Engineer: The site on this IclR-ED domain-containing protein from Alphaproteobacteria is mostly helical, with nonpolar side chains lying among charged ones. How can a 63-residue minibinder cover the greasy parts while satisfying the charges?

The target is: MEEKLETSQGCVTSATVPQLRGVTTVSYPSPVRGPGGGRSKEEGGLPSSGDRLLAVLGLFTIERPEWTVEDAAVQLGVSATTAYRYFKRLTRAGLISPVSGASYTLGPAIIQMDRQIQLCDPMLNAARGVMTELIEHASEGGAVLLCRLFHDRVMCVHQEMGRGPQEPIVFQRGRPMPLFRGATSKIILAHLPNRTLKSLFTANAAEIATAGLGQSWEDFRRHLAAFRRAGYAAASGDVDQVRAAVAAPVFGARRAVIGSLSFLVPKPRYDEVLRARLAPLVIASARNIEAAMQADDTEGQASRPRVRVSR

The starting binder is: SKKDLIKELLKAANFGYDKKTARKLVKKFYEDGDFTEEFQKFLDKLTQEQQRKFIRILLKFLD

Structure prediction before any mutation:
């Protein structure tokens, strides 16, 4: 049937993000529901001093970009003296910066780190060439996404947009994606270790069922096995209401899944014929990214950098 | 059989087969929609350059 996405539309993006809200009891950096988020800590959130220092960075969001030491102390459940020490350390590192009115924002060291990633990240460097070739053949409104597994979340780390006017990508670079919805996430999910999948199911059974991935552990395994056998996942209107996506996994060392490569097309253009054509393209392109990463490793770093100048 | 088709597509890319021959090979490749582990393993045996040539052939006939 048609789009439940529309009935939940007032917050489809927010609804796909409310799993973040479902774990926002404390604004720690990790909304840990899965096994990949280190040890789940004791209830009451009594993390180590180092964990609390890092948690300060998690306070700064689009919804609240500025914080005082006092408000941060209350939010983190620490003394004002402790919060002041944290802010002082982070300021010295350039990770936050004071602004007028005794408030702080994220600092320029974040920009420096992002620039280093954009220029030097092996997966990103390996993917740029093939992604550029793919997007040249995308219809109007199409896109190509490179996504990375990050803890128990999936995040777009690079995107290429097709020609012409089009709706923005719902999960743009830097925005975490739902783990159980969308082709880009489902193909990564399917390749996680069985032990991790069992823990994820136990913690998230209701969300997994709502996402259509089965109501029992057996059903969940069966759905994921089907993705693995196919070598790709496809979805239409699942997360991005105006697009369909076909995605293949990207593997790193020891065949561990590290991300995915997706080809997105406007929903009206998507049918079984196009899916059948896109599937081998994304599978082969993902393998090409893997090969390029391995070639760089064996050649060492005698030839750097690989920045291409576009015209 | 997918392996054989990939080899023929690579030959077409390397030796400049005419468009009709390449189109026929691509069409036959798409008719076999089974993308099993064997297909993936065969791709891993190709060089990076061969993988790119294969991708480019498929892209020519995406539309």
């Amino acid at each position: 049937m048609e789009e439940k996405l529309e009935t939940s539309q007032g917050c489809v993006t927010s609804a796909t993000v409310p799993q973040l809200r479902g774990v926002t009891t404390v604004s720690y950096p990790s909304p840990v529901r899965g096994p990949g988020g280190g040890r789940s800590k004791e209830e009451g959130g009594l993390p180590s001093s180092g964990d609390r220092l890092l948690a300060v960075l998690g306070l700064f969001t689009i919804e609240r970009p500025e914080w005082t030491v006092e408000d941060a102390a209350v939010q983190l459940g620490v003394s004002a003296t402790t919060a002041y020490r944290y802010f002082k350390r982070l300021t010295r590192a350039g990770l936050i910066s004071p602004v007028s009115g005794a408030s702080y924002t994220l600092g320029p060291a974040i920009i420096q780190m992002d620039r280093q990633i954009q220029l030097c990240d092996p997966m990103l460097n390996a993917a740029r060439g093939v992604m550029t070739e793919l997007i040249e053949h995308a219809s109007e409104g199409g896109a190509v996404l490179l996504c990375r597994l990050f803890h128990d979340r999936v995040m777009c780390v690079h995107q290429e947009m097709g020609r012409g006017p089009q709706e923005p990508i719902v999960f743009q670079r830097g925005r975490p994606m739902p783990l159980f919805r969308g082709a880009t996430s489902k193909i990564i999910l399917a390749h996680l270790p069985n032990r991790t999948l069992k823990s994820l199911f136990t913690a998230n059974a209701a969300e997994i069922a709502t996402a259509g991935l089965g109501q029992s552990w057996e059903d969940f395994r069966r759905h994921l096995a089907a993705f693995r056998r196919a070598g790709y996942a496809a979805a239409s209107g699942d997360v991005d209401q105006v697009r369909a996506a076909v995605a293949a996994p990207v593997f790193g060392a020891r065949r561990a899944v590290i991300g995915s490569l997706s080809f997105l097309v406007p929903k009206p253009r998507y049918d079984e014929v196009l899916r059948a054509r896109l599937a081998p393209l994304v599978i082969a392109s993902a393998r090409n990214i893997e090969a390029a990463m391995q070639a760089d490793d064996t050649e060492g770093q005698a030839s750097r950098p690989r920045v291409r100048v576009s015209r | 059989s997918k392996k054989d088709l990939i080899k023929e597509l690579l030959k077409a890319a390397n030796f400049g087969y005419d468009k009709k021959t390449a189109r026929k090979l691509v069409k036959k490749f798409y008719e076999d929609g089974d993308f099993t582990e064997e297909f993936q393993k065969f791709l891993d045996k190709l060089t990076q350059e061969q993988q790119r040539k294969f991708i480019r052939i498929l892209l020519k006939f995406l539309d």

Analyst: It starts by laying hydrophobic residues on the target's stretch from Pro280 to Ala284, with salt bridges to target Glu133 and Arg287. All structures and outcomes here are computed, not measured, and real binding may differ.

Engineer: Take the binder's phenylalanine 54, which rests on target Ala284, to tyrosine. Is that predicted to be a stronger binder or a weaker one?

Analyst: Neither; it is predicted to bind equivalently. The tyrosine only grazes Ala284, and its hydroxyl finds no target partner. The starting binder remains the best design so far.

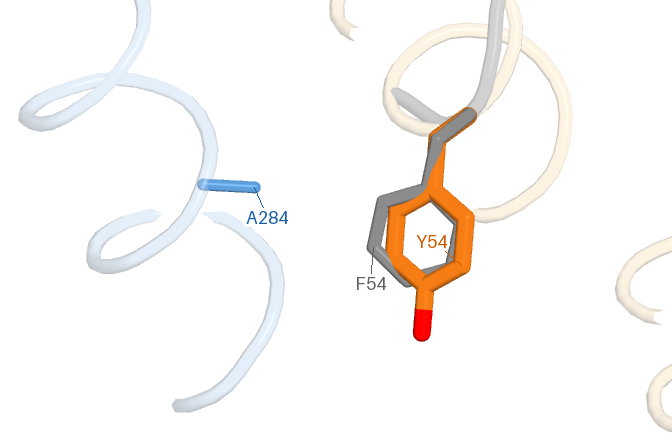
Phenylalanine 54 to tyrosine beside target Ala284, with the old side chain gray, the new one orange and target residues blue. Throughout, dashed lines are the polar contacts of just the one model drawn; the discussion ignores those that don't recur across predictions.

Engineer: Binder Phe61 just brushes target Arg277. Is modelled binding tighter or looser after phenylalanine 61 to tryptophan?

Analyst: Neither, in the prediction, so Phe61 stays. Tryptophan lies against Arg277 and makes a backbone hydrogen bond to it, but binder Leu62 loses its own, so the effects may cancel.

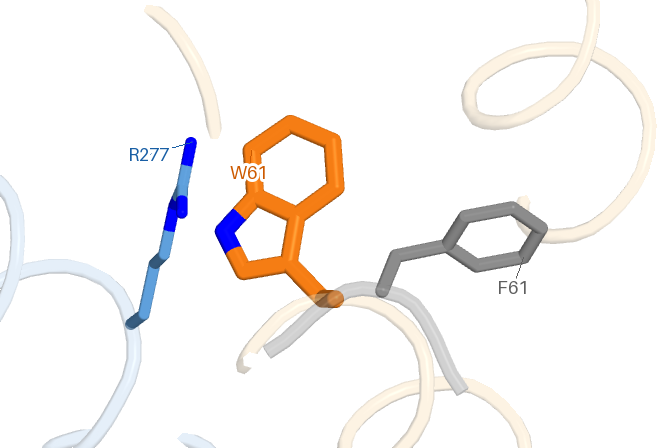
Phenylalanine 61 to tryptophan beside target Arg277.

Engineer: Consider tyrosine 30 to tryptophan, glutamine 40 to aspartate and glutamine 51 to phenylalanine. The tyrosine touches target Arg277 and Pro280, and the glutamines hydrogen-bond to target Arg287 and Asn288, respectively. Is tighter binding predicted, making it worth synthesizing?

Analyst: No, it is predicted to bind far worse, and no reliable bound arrangement emerges. Phenylalanine cannot reproduce the glutamine's hydrogen bond to Asn288, which may matter, but no substitution is isolated.

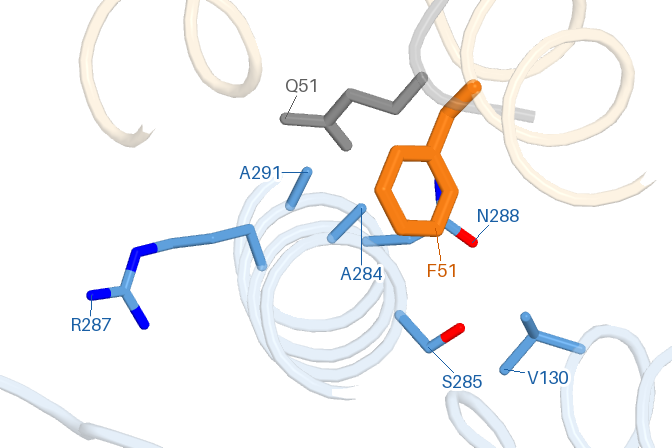
Glutamine 51 to phenylalanine, overlaid on the earlier design's pose, near target Ala284, Arg287 and Asn288.

Engineer: What happens to computed affinity with phenylalanine 29 to tyrosine, tyrosine 30 to lysine and arginine 56 to methionine? Both original rings touch target Pro280, and the arginine pairs with target Glu133.

Analyst: Predicted affinity holds steady, so none is adopted. Binder positions 29 and 30 lose stable contact, and methionine only skims target Glu133 and His137. Binder Thr36 gains a hydrogen bond to the backbone of target Ala230, perhaps compensating.

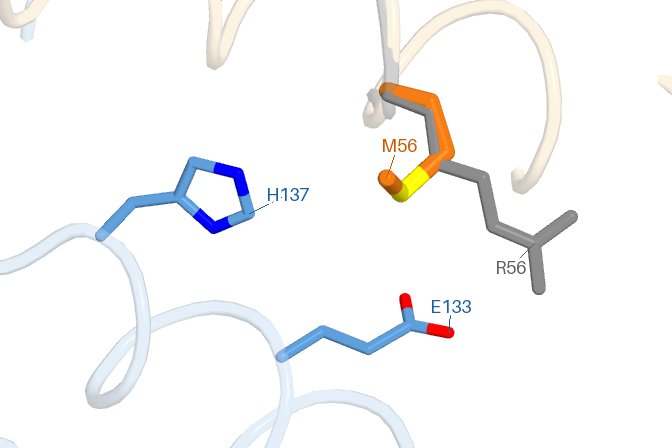
Arginine 56 to methionine near target Glu133 and His137.

Engineer: Give me a call on tyrosine 30 to glutamine alone, replacing the ring on target Arg277 and Pro280: keep, cut or indifferent?

Analyst: Indifferent; modelled binding is flat, and Tyr30 stays. Glutamine leaves Pro280 but hydrogen-bonds to the backbone of target Ala276, apparently an even trade.

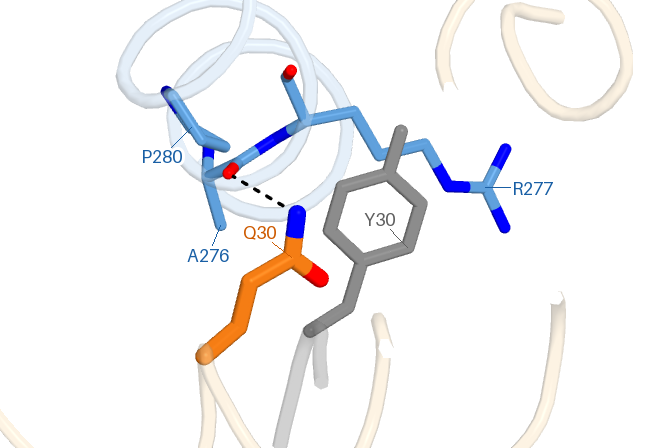
Tyrosine 30 to glutamine near target Ala276, Arg277 and Pro280.

Engineer: Would you expect tyrosine 30 to isoleucine, glutamine 40 to serine and leucine 62 to phenylalanine to destabilise the complex? Besides the contacts of Tyr30 and Gln40, this affects the leucine's packing against target Arg277, Leu278 and Leu281.

Analyst: No, stability is expected to stay the same, and we keep the starting binder. Isoleucine has no lasting contact, serine preserves the hydrogen bond to target Arg287, and phenylalanine also reaches target Leu274. Gains and losses may balance.

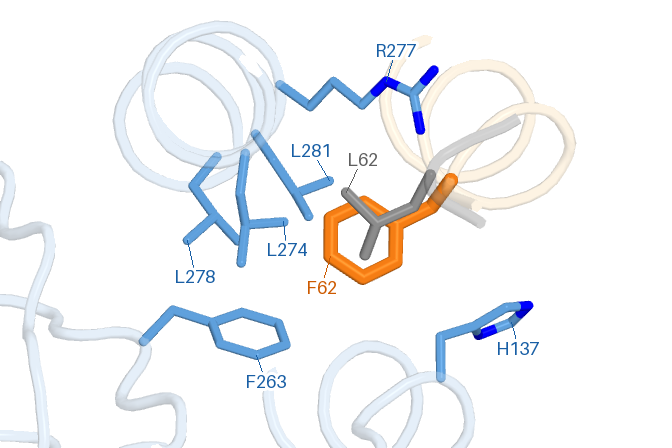
Leucine 62 to phenylalanine among target Leu274, Arg277, Leu278 and Leu281.

Engineer: Binder Asp44 pairs with target Arg287. Binder Arg52 pairs with target Glu133 and lies across Gly129, Val130 and Asn288, while binder Leu58 covers target Pro280 and Leu281. Is predicted binding stronger or weaker with aspartate 44 to tryptophan, arginine 52 to isoleucine and leucine 58 to phenylalanine?

Analyst: Much weaker in the prediction, with no dependable placement on the target. Removing two salt bridges is a plausible cause, though the bulkier residue 58 could contribute.

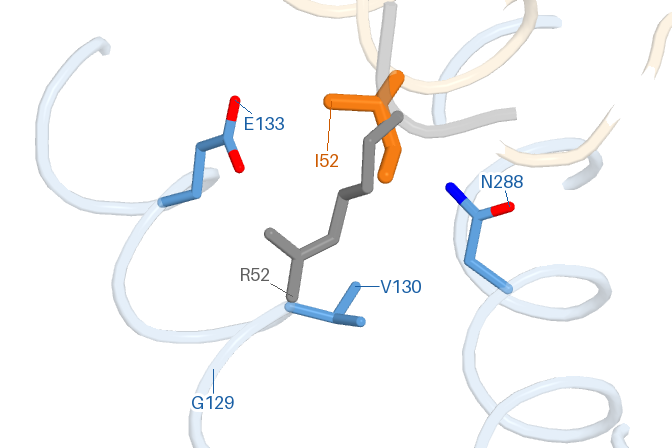
Arginine 52 to isoleucine near target Gly129, Val130, Glu133 and Asn288.

Engineer: Is computed binding tighter or looser after tyrosine 30 to phenylalanine, arginine 52 to asparagine and arginine 56 to asparagine? The tyrosine sits on target Arg277 and Pro280, and both arginines bridge to target Glu133.

Analyst: Far looser in the model, again without a trustworthy bound structure. Asparagine is short and neutral, so neither salt bridge can survive. Since an earlier variant tolerates losing Arg56, I suspect Arg52 matters more, though it is never changed alone.

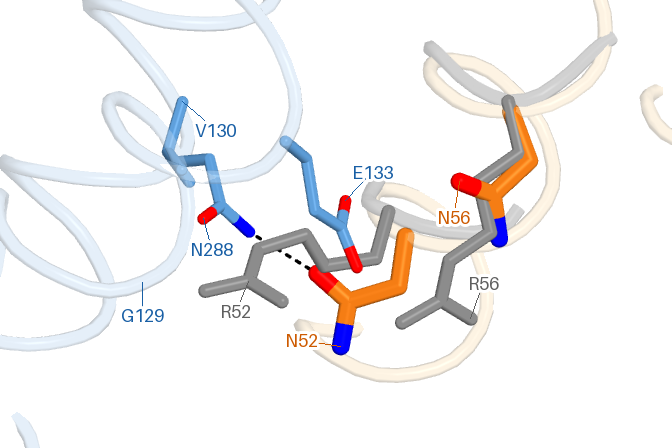
Arginines 52 and 56 to asparagine near target Val130, Glu133 and Asn288.

Engineer: Is a variant with tyrosine 30 to phenylalanine, leucine 59 to phenylalanine and aspartate 63 to lysine worth making? The tyrosine contacts target Arg277 and Pro280, the leucine nestles against target Leu134, His137 and Leu281, and the aspartate grazes Arg277.

Analyst: No, it is predicted to bind worse. Binder Phe30 loses steady contact, while Phe59 retains the leucine's partners and adds target Glu133. The lysine brushes target His137 and Arg277. Crowding at 59 or repulsion from Arg277 could be responsible.

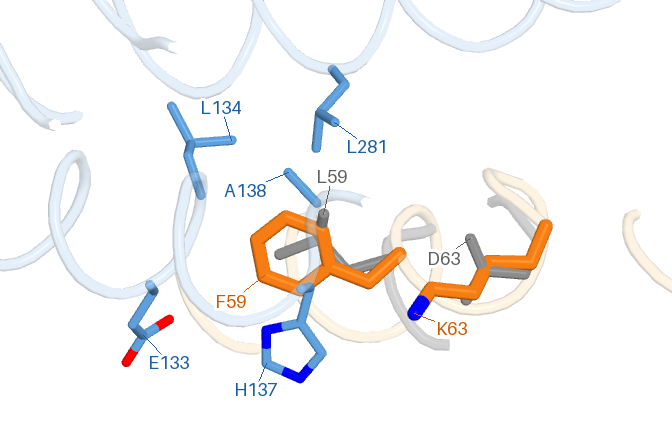
Leucine 59 to phenylalanine and aspartate 63 to lysine, with target Glu133, Leu134, His137 and Leu281.

Engineer: What does asparagine 14 to valine do to modelled affinity? That residue, in the binder's first helix, has no consistent target contact.

Analyst: Predicted affinity rises, making this the best design so far. Valine has no steady contact either, so the interface doesn't explain the gain. A more hydrophobic side chain might help the binder's own packing.

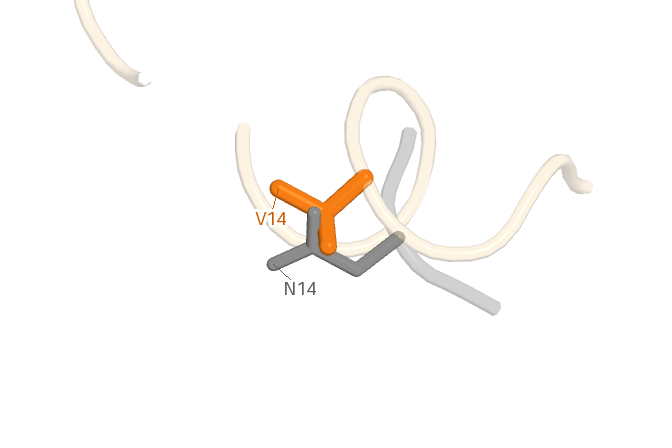
Asparagine 14 to valine, with no target residue close enough to show.

Engineer: With Val14 in place, keep or cut tyrosine 17 to alanine, glutamate 37 to glutamine and leucine 62 to phenylalanine? Only the leucine steadily touches the target, now at Leu274, Arg277, Leu278 and Leu281.

Analyst: Keep; computed binding improves, and all three join the best design so far. Binder Ala17 and Gln37 stay off the interface. Phe62 retains the same partners and the backbone hydrogen bond to Arg277. Its ring may fill that nonpolar patch better, but it also appears in an earlier neutral variant, so credit belongs to the set.

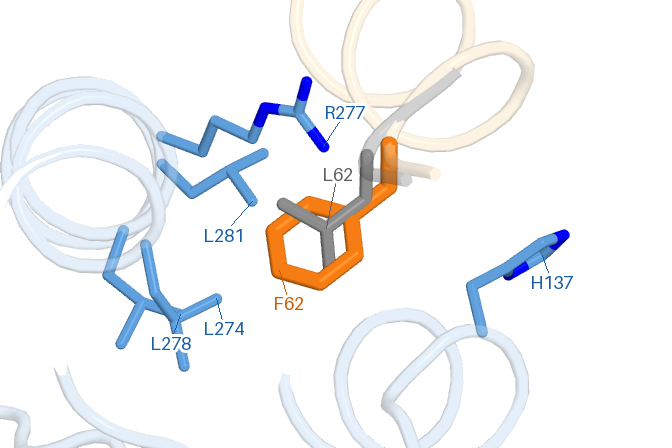
Leucine 62 to phenylalanine against target Leu274, Arg277, Leu278 and Leu281.

Engineer: Would you expect glutamine 40 to serine, leucine 58 to tyrosine and leucine 59 to glycine to destabilise that complex? The glutamine bonds to target Arg287, both leucines touch target Leu281, and Leu59 also meets target Leu134 and His137.

Analyst: Yes, it is predicted to be severely destabilised. Serine hardly reaches Arg287, and tyrosine hydrogen-bonds to the backbone of target Arg277. Glycine offers only a backbone hydrogen bond to His137; it removes hydrophobic packing and tends to loosen helices, which may explain part of the loss.

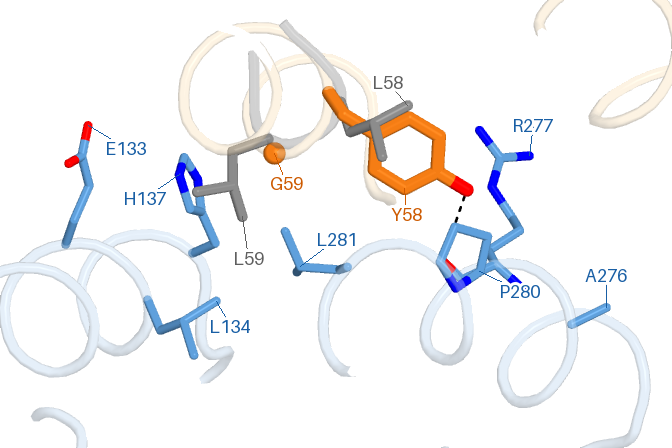
Leucine 59 to glycine and leucine 58 to tyrosine near target Leu134, His137, Arg277 and Leu281.

Engineer: Suppose Leu59 stays, and we combine glutamine 40 to serine, glutamine 51 to isoleucine and leucine 58 to tyrosine. The originals contact target Arg287, Asn288 and Leu281, respectively. Do you expect a stronger binder or a weaker one?

Analyst: Much weaker in the prediction, and the binder shifts position. Serine makes a backbone hydrogen bond with Arg287, and tyrosine again bonds to target Arg277. Isoleucine touches target Ala284 and Asn288 but cannot replace the glutamine's hydrogen bond. That loss or the ring's bulk may be the cause.

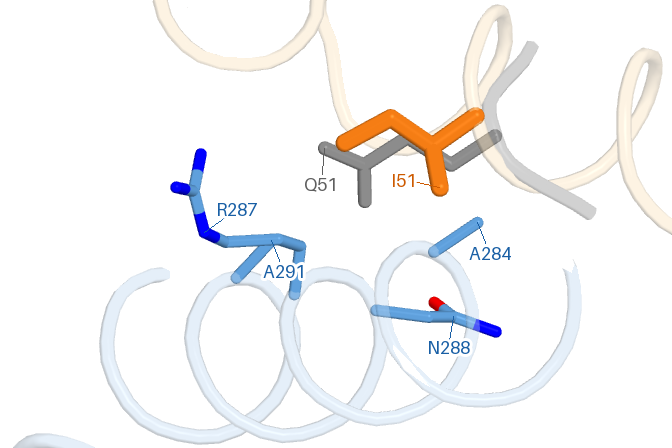
Glutamine 51 to isoleucine near target Ala284, Arg287, Asn288 and Ala291.

Engineer: Is predicted binding tighter or looser with tyrosine 30 to isoleucine alone? The ring still lies on target Arg277 and Pro280.

Analyst: Far looser, as modelled. Isoleucine touches target Ala276 and Arg277 but leaves Pro280. Earlier variants lose that contact without penalty, including one with this same isoleucine, so contacts alone don't explain it. The surrounding sequence probably matters.

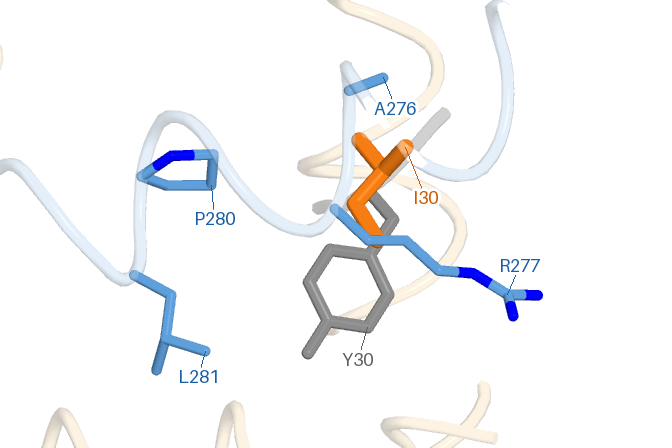
Tyrosine 30 to isoleucine near target Ala276, Arg277, Pro280 and Leu281.

Engineer: Which design comes out best overall?

Analyst: The one with Val14, Ala17, Gln37 and Phe62. It is predicted to bind far better than the start, with a confidently modelled interface.

Its sequence is: SKKDLIKELLKAAVFGADKKTARKLVKKFYEDGDFTQEFQKFLDKLTQEQQRKFIRILLKFFD

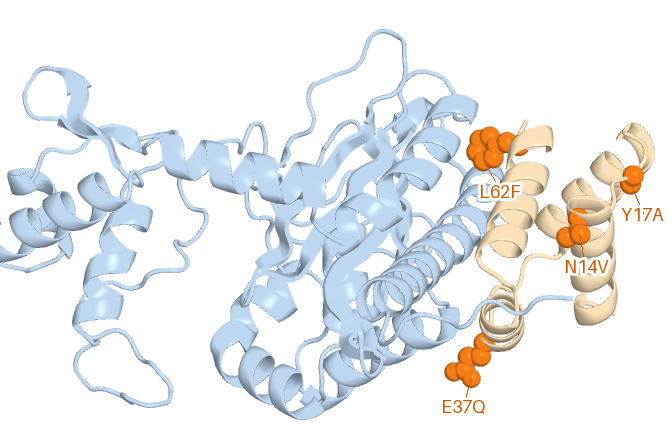
The final complex, with the target pale blue, the binder pale orange and the substituted side chains as orange spheres.

Engineer: So what does this target want from a binder?

Analyst: The predictions favor a hydrophobic center with polar partners around it. Binder Phe35, Phe39, Leu43 and Ile55 cover the target's helix from Ala279 to Ser285, while Leu58, Leu59 and leucine or phenylalanine at 62 surround target Leu281. They also favor keeping binder Arg52 for target Glu133, Asp44 for target Arg287 and Gln51 for target Asn288, although that evidence comes from combined substitutions. Tyrosine looks the safest choice at 30.

They argue against aromatic rings at 58, glycine or phenylalanine at 59, and nonpolar replacements at 44, 51 or 52, all of which occur only in variants predicted to bind worse. Positions beyond the interface deserve attention too, since the only single substitution with a predicted gain lies there.